# Fitting a nanobody to glutaredoxin

How does a binder grip a surface where greasy side chains lie among both acids and bases? This site on glutaredoxin poses that problem: covering nonpolar surface pays, but burying a charge without a partner costs. All structures and binding changes here are computed predictions, unconfirmed by measurement.

Glutaredoxin target: MADDFLQETPDSTQNRIKNLVEEKPVLLFMKGNKLFPQCGFSNTAVQILESFKIDFETVDVLSDDKIREGVKLYSQWPTIPQLYVAGEFIGGSDIMIEMYQSGELGEMIEKAKADMV

Starting nanobody (VHH): QVQLVETGGGLVQPGGSLRLSCTASGFTSIILRERWVRQAPGKGLEWLSGILVINGRTTYADSVKGRFTISRDNAKNTLYLQMNSLQPDDTAVYFCAALARLGEDTEDYENSMTYWGQGTQVTVSS

Predicted complex (target, then binder):
């Protein structure tokens, strides 16, 4: 196991997460992918984001155990999924439902996409 | 036994200001997010502003941005709405709402519920 990759530390995982959330205007950490969400909460988050008919990025935490644990530390939030917009942690599916119903989420996403153009 | 109580409503002239408070009591779990919502006569609920408690991030509806400021005193479990430049169409019952975690914290289980206050009347009249 002494191969050509660096031993990832919690600090290096945090930097990877920071880079991911800052590079993408809308990023969802989830279980599974858009086509095959692997839990009901991840499915709900995907459905909400797809209703906006936008491109958004996903990270399947089941494919990367360091990201899976690291994202909970990064946000200080214990659950998956986790939504980030313009580099800011927004919440999980329960918060997304509230913000979707109020119209807040749509406005936030439109602003983030416009600012990236 | 969980309770949200709004105070600070009243009658104010156009251009005036009011500060609403919402005090949370009886919560044994963490409040995750709070928001202000209003209902004008004959209308539905209108979301105004929200705050994510863990990091203090605030959001505002376009209709109130620049005039209203949400803030929270975490030590007192009290949410505030500072309302400036009030106009007659701001007349409404103002509610606070809190999303709180109810149970064990597991990766796959978002166990939370929204609680509502009973509202406080704000009337803006010349």
């Amino acid at each position: 196991m002494a191969d050509d990759f660096l031993q990832e530390t919690p600090d290096s995982t945090q930097n990877r997460i920071k880079n991911l959330v800052e590079e993408k205007p809308v990023l969802l950490f989830m279980k599974g992918n858009k086509l095959f969400p692997q839990c009901g909460f991840s499915n709900t988050a995907v459905q909400i984001l797809e209703s906006f008919k936008i491109d958004f990025e996903t990270v399947d935490v089941l494919s990367d155990d360091k990201i899976r644990e690291g994202v909970k530390l990064y946000s200080q939030w214990p659950t998956i999924p986790q939504l980030y917009v313009a580099g800011e942690f927004i919440g999980g599916s329960d918060i997304m439902i509230e913000m979707y119903q109020s119209g807040e989420l749509g406005e936030m996403i439109e602003k983030a996409k416009a600012d990236m153009v | 036994q969980v309770q949200l109580v709004e105070t600070g409503g009243g009658l104010v002239q156009p251009g005036g200001s009011l500060r609403l408070s919402c005090t949370a009591s009886g919560f044994t779990s963490i409040i995750l997010r709070e928001r202000w919502v209003r209902q004008a006569p004959g209308k539905g609920l209108e979301w105004l502003s929200g705050i994510l408690v863990i990091n203090g991030r605030t959001t505002y509806a376009d209709s109130v941005k620049g005039r209203f400021t949400i803030s929270r005193d975490n030590a007192k479990n009290t949410l505030y709405l500072q309302m400036n430049s009030l106009q007659p169409d701001d007349t409404a019952v103002y509610f606070c709402a809190a999303l709180a975690r109810l149970g064990e914290d597991t990766e796959d289980y978002e166990n939370s519920m929204t609680y509502w206050g009973q509202g406080t009347q704000v009337t803006v009249s010349s």

Numbering runs sequentially along each chain, without an antibody scheme. Each round modifies the reference, the best design so far, and only an improvement replaces it.

## Round 1: E110L

The binder's Glu110, in the CDR3 loop, hydrogen-bonds to target Ser93 and the Ser93 and Asp94 backbone. Is E110L likely to reinforce the interaction? No, predicted binding stays about level, so glutamate remains. Leucine loses those bonds but meets target Trp77 and Pro78, which may compensate.

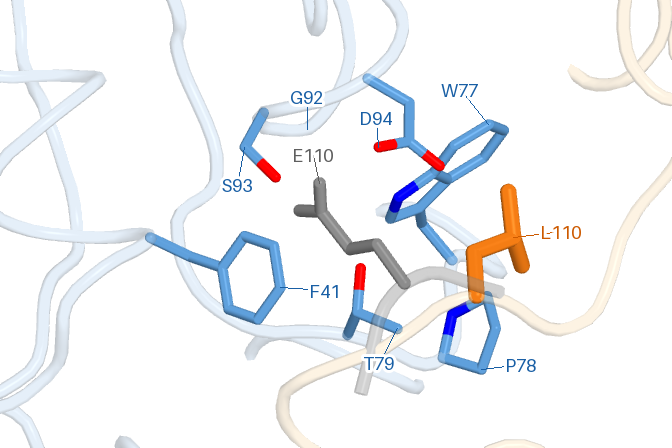
E110L near target Trp77, Pro78, Ser93 and Asp94, with the old side chain gray, the new one orange and target residues blue. These views use one predicted model apiece and draw its polar contacts as dashes; the description keeps to bonds found in a majority of the models.

## Round 2: R57Y

Arg57, in CDR2, only grazes target Glu88, Phe89, Ile90 and Met108. How would R57Y change the interaction? It is predicted to strengthen it, and becomes the reference. Tyrosine rests against Glu88, Ile90 and Met108, suggesting that this partly nonpolar patch suits an uncharged side chain.

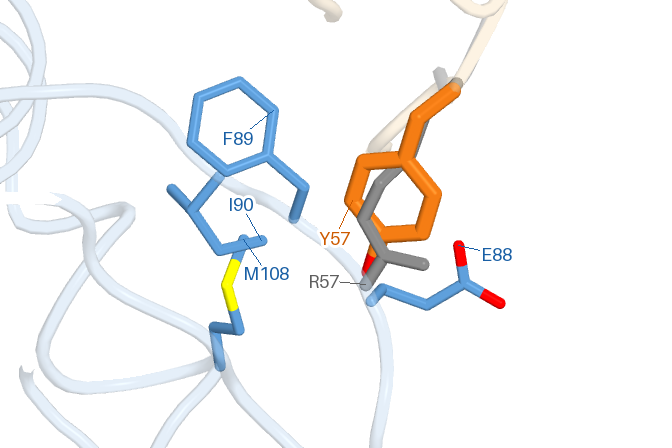
R57Y beside target Glu88, Phe89, Ile90 and Met108.

## Round 3: L52V and E107V

CDR2's Leu52 touches target Trp77 and Phe89, while CDR3's Glu107 forms salt bridges with target Lys31, Arg68 and Lys72. Do L52V and E107V help or harm? They harm predicted binding severely, leaving no reliable pose. Removing the basic cluster's partner is a plausible cause, though the shorter residue at 52 may contribute.

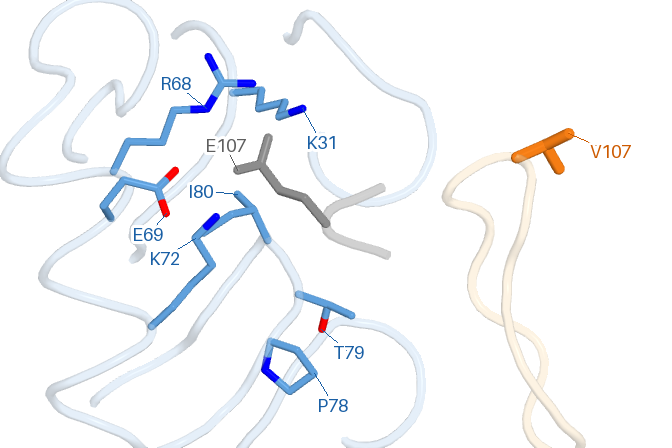
E107V overlaid on the earlier design's pose, near target Lys31, Arg68 and Lys72.

## Round 4: Y57R and T59P

In CDR2, Tyr57 contacts target Glu88, Ile90 and Met108, and Thr59 hydrogen-bonds to target Glu104. Are Y57R and T59P likely to reinforce binding? No, they are expected to undermine it badly. No dependable pose emerges. Arginine undoes an earlier gain, while proline lacks threonine's hydroxyl and may distort the backbone.

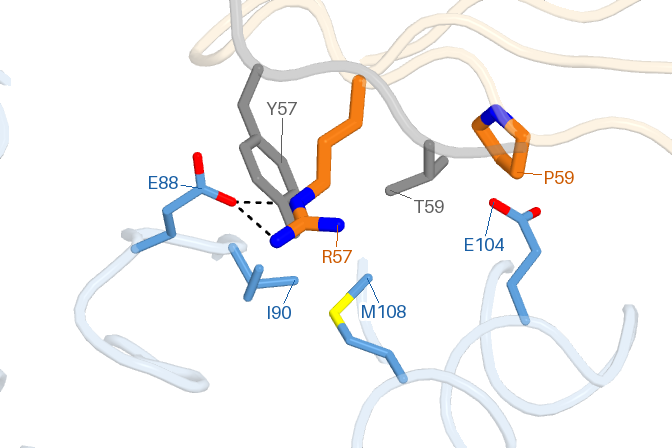
Y57R and T59P with target Glu88, Ile90, Glu104 and Met108.

## Round 5: I54V and Y57L

CDR2's Ile54 lies against target Gln76 and Trp77, and Tyr57 still covers its patch around target Ile90. What would I54V and Y57L do? They strengthen modelled binding greatly, and both enter the reference. Valine adds target Phe89 to its neighbours, while leucine only brushes the target. These contacts hardly explain so large a gain, and neither substitution can be credited alone.

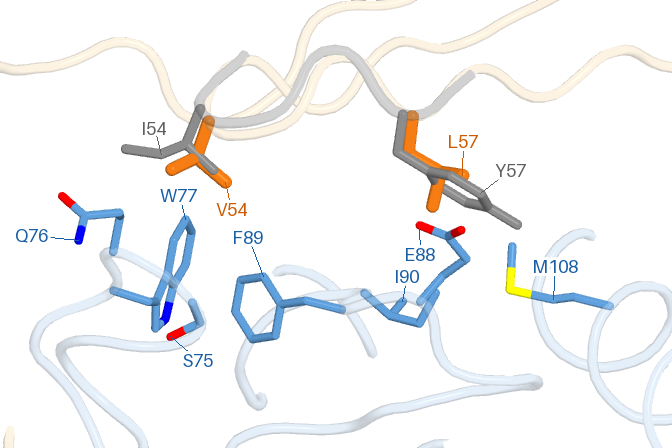
I54V and Y57L near target Gln76, Trp77, Glu88, Phe89 and Ile90.

## Round 6: R33Y and E107D

CDR1's Arg33 pairs with target Glu98 and Glu104, and binder Glu107 with the basic cluster. Do R33Y and E107D help or hurt? They hurt sharply in the prediction, and the binder cannot be placed with confidence. Tyrosine removes a positive charge and aspartate shortens an acid's reach, so either could disrupt salt bridges.

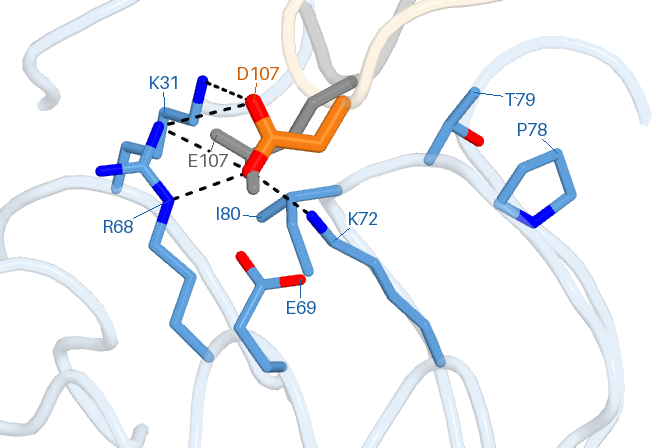
E107D with target Lys31, Arg68, Lys72 and Ile80.

## Round 7: E110Q

Binder Glu110 bonds to the target backbone despite the like charge of target Asp94. Is E110Q likely to reinforce the interaction? No, computed binding is about the same, and the reference stands. Glutamine hydrogen-bonds to target Thr79 and the Asp94 backbone but releases Ser93. Reduced repulsion may balance that loss.

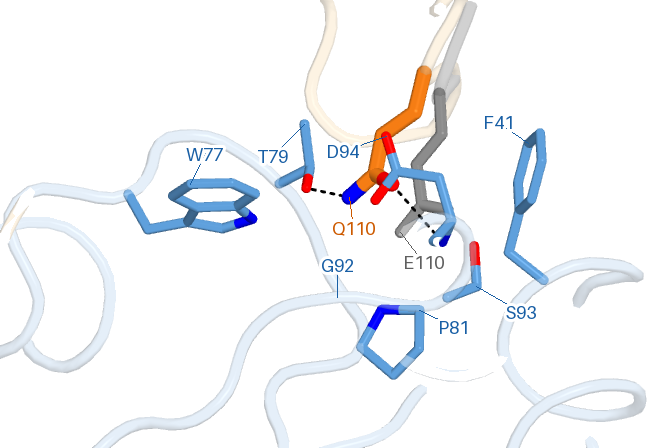
E110Q beside target Thr79, Ser93 and Asp94.

## Round 8: V54Y and D108L

Binder Val54 touches target Gln76, Trp77 and Phe89, and CDR3's Asp108 forms a salt bridge with target Lys31. How would V54Y and D108L change binding? They are predicted to weaken it greatly. Tyrosine gains a hydrogen bond to the target's Ile90 backbone, but leucine finds no lasting contact. The lost bridge, the bulkier ring or both may be responsible.

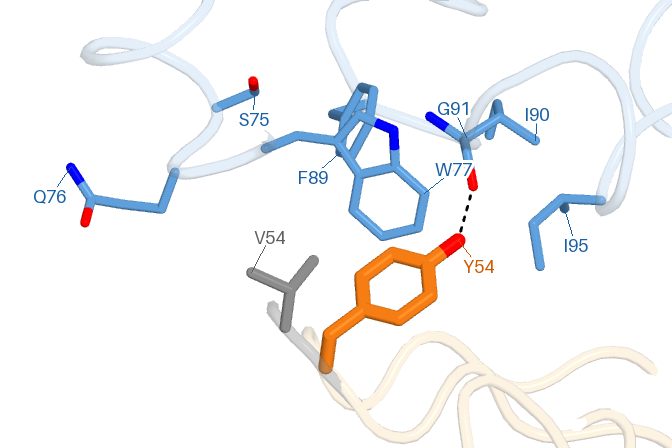
V54Y near target Gln76, Trp77, Phe89 and Ile90.

## Round 9: I30S

Ile30, in CDR1, has no consistent contact with the target. Does I30S help or harm? It helps predicted binding and joins the reference. Serine makes no stable contact either, although binder Glu110 gains a hydrogen bond to target Thr79. The effect may be indirect, perhaps through loop shape.

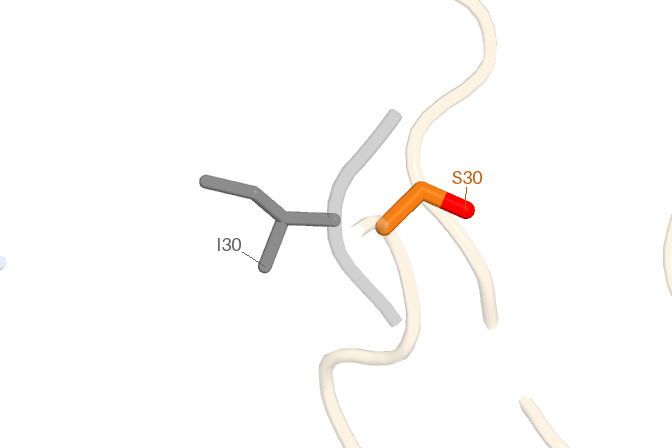
I30S, with no target residue near enough to draw.

## Round 10: R33L

Binder Arg33 lies along target Ile95 and Met99 while pairing with Glu98 and Glu104. Is R33L likely to tighten the grip? No, modelled binding is far weaker. Leucine merely skims Glu98. Arginine probably fits because its long stem covers nonpolar surface while its charged tip reaches the acids.

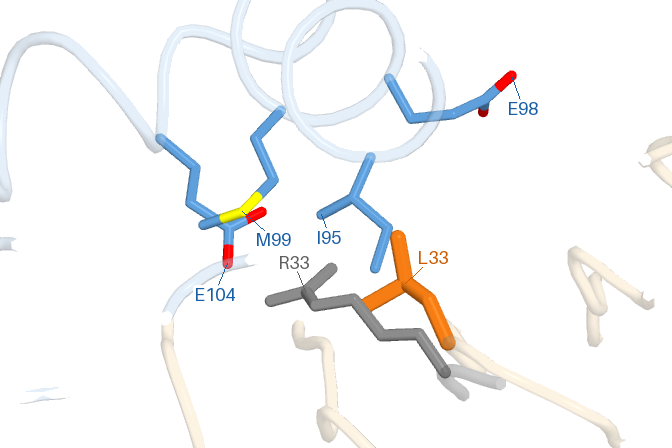
R33L with target Ile95, Glu98, Met99 and Glu104.

## Round 11: D105S and T114S

In CDR3, Asp105 touches target Thr79, and Thr114 grazes target Glu98. How would D105S and T114S alter the interaction? They are expected to strengthen it, and both carry forward. The serines make only glancing contact, while binder Asp108 now also touches target Cys39. The contacts offer no clear explanation.

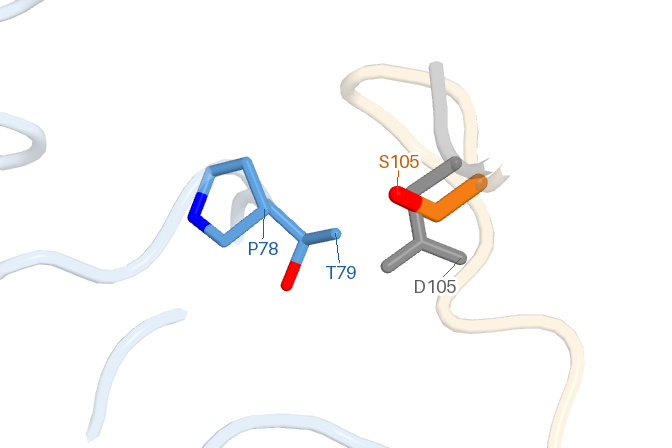
D105S beside target Pro78 and Thr79.

## Round 12: S112G

CDR3's Ser112 hydrogen-bonds to target Asp94. Does S112G help or harm? It harms computed binding greatly. Glycine scarcely reaches Asp94 and has no hydroxyl to offer. The missing bond likely matters, and extra flexibility may also unsettle the loop.

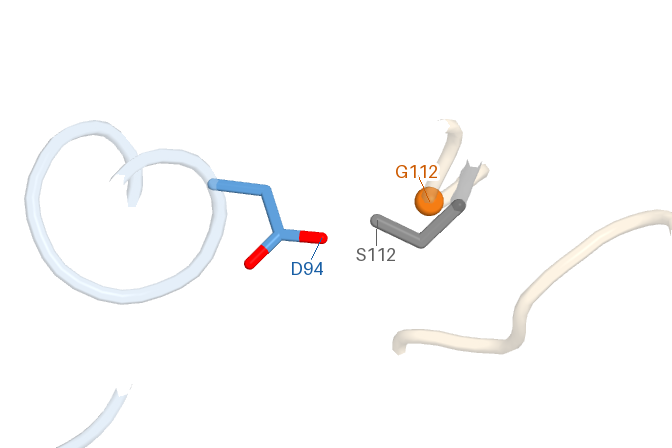
S112G next to target Asp94.

## Round 13: L32W and D108F

CDR1's Leu32 rests on target Trp77, while binder Asp108 engages target Lys31 and Cys39. Are L32W and D108F likely to reinforce binding? No, the prediction is much weaker. Tryptophan adds contact with target Ile95, but phenylalanine holds nothing steadily, and binder Glu107 loses its backbone bond to target Ile80. Disturbed CDR3 anchoring may explain this, with either substitution contributing.

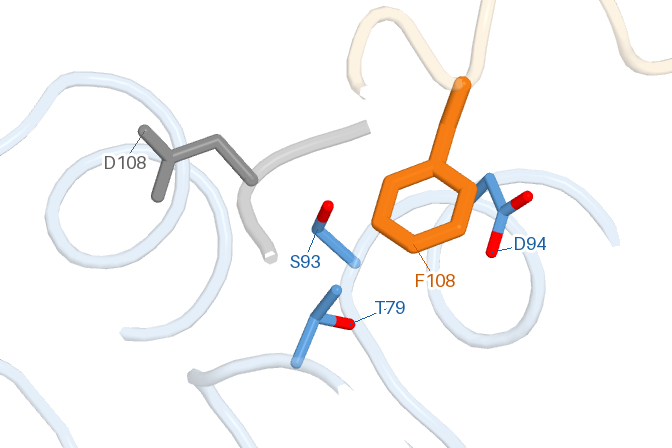
D108F near target Thr79, Ser93 and Asp94, with the old binder overlaid on the new pose.

## Round 14: T59S and E110Y

Binder Thr59 bonds to target Glu104, and binder Glu110 to target Thr79 and the Ser93 and Asp94 backbone. What would T59S and E110Y do? They weaken predicted binding. Serine keeps its bond. Tyrosine meets target Phe41 but loses the backbone bonds, as binder Glu107 loses its own. The ring may crowd CDR3, though its effect is not isolated.

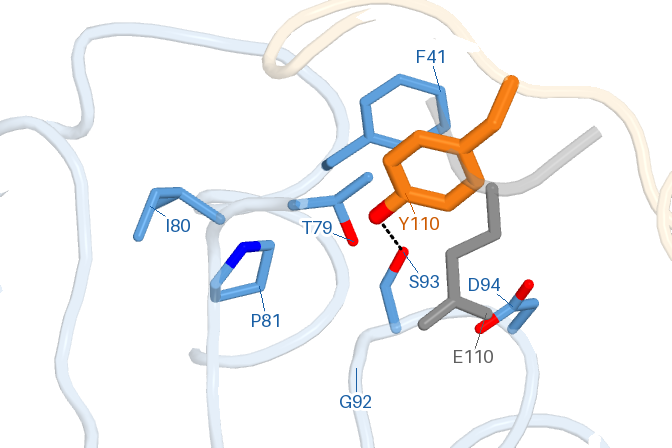
E110Y among target Phe41, Thr79, Ser93 and Asp94.

## Round 15: L57R

Binder Leu57 now sits against target Glu88. Does L57R help or harm? It harms modelled binding, so leucine stays. Arginine touches Glu88 without forming a salt bridge, and binder Asn55 loses its bond to the target's Phe89 backbone. A nearby opposite charge apparently does not guarantee a useful pairing.

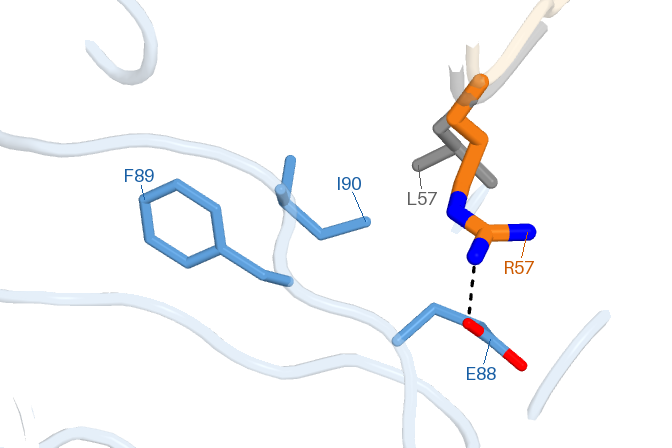
L57R beside target Glu88, Phe89 and Ile90.

## What this target wants

The best design carries I30S, I54V, R57L, D105S and T114S. It is predicted to bind far better than the start, with a confidently modelled interface.

Final sequence: QVQLVETGGGLVQPGGSLRLSCTASGFTSSILRERWVRQAPGKGLEWLSGILVVNGLTTYADSVKGRFTISRDNAKNTLYLQMNSLQPDDTAVYFCAALARLGESTEDYENSMSYWGQGTQVTVSS

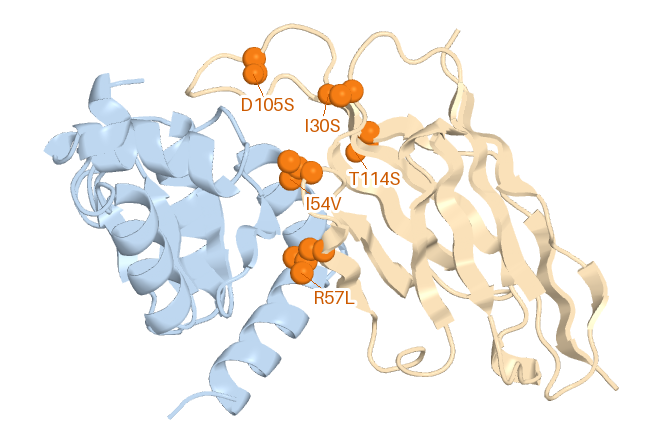
The final complex, with the target pale blue, the binder pale orange and side chains that differ from the start as orange spheres.

The predictions favor well-placed polar anchors. The clearest are binder Arg33, reaching target Glu98 and Glu104, and binder Ser112, bonding to target Asp94. They also favor keeping binder Glu107 and Asp108 against the target's basic cluster, although that evidence comes from paired substitutions.

Around target Trp77 and the Glu88 to Ile90 strand, the favored binder uses modest aliphatic side chains at 32, 52, 54 and 57. It has a hydroxyl at 59 and serines at the peripheral positions 30, 105 and 114. Binder position 110 accepts glutamate, glutamine or leucine about equally.

The predictions argue against removing the anchors or placing arginine at 57. They also suggest caution with proline at 59 and large rings at 32, 54, 108 or 110, each seen only within a losing pair.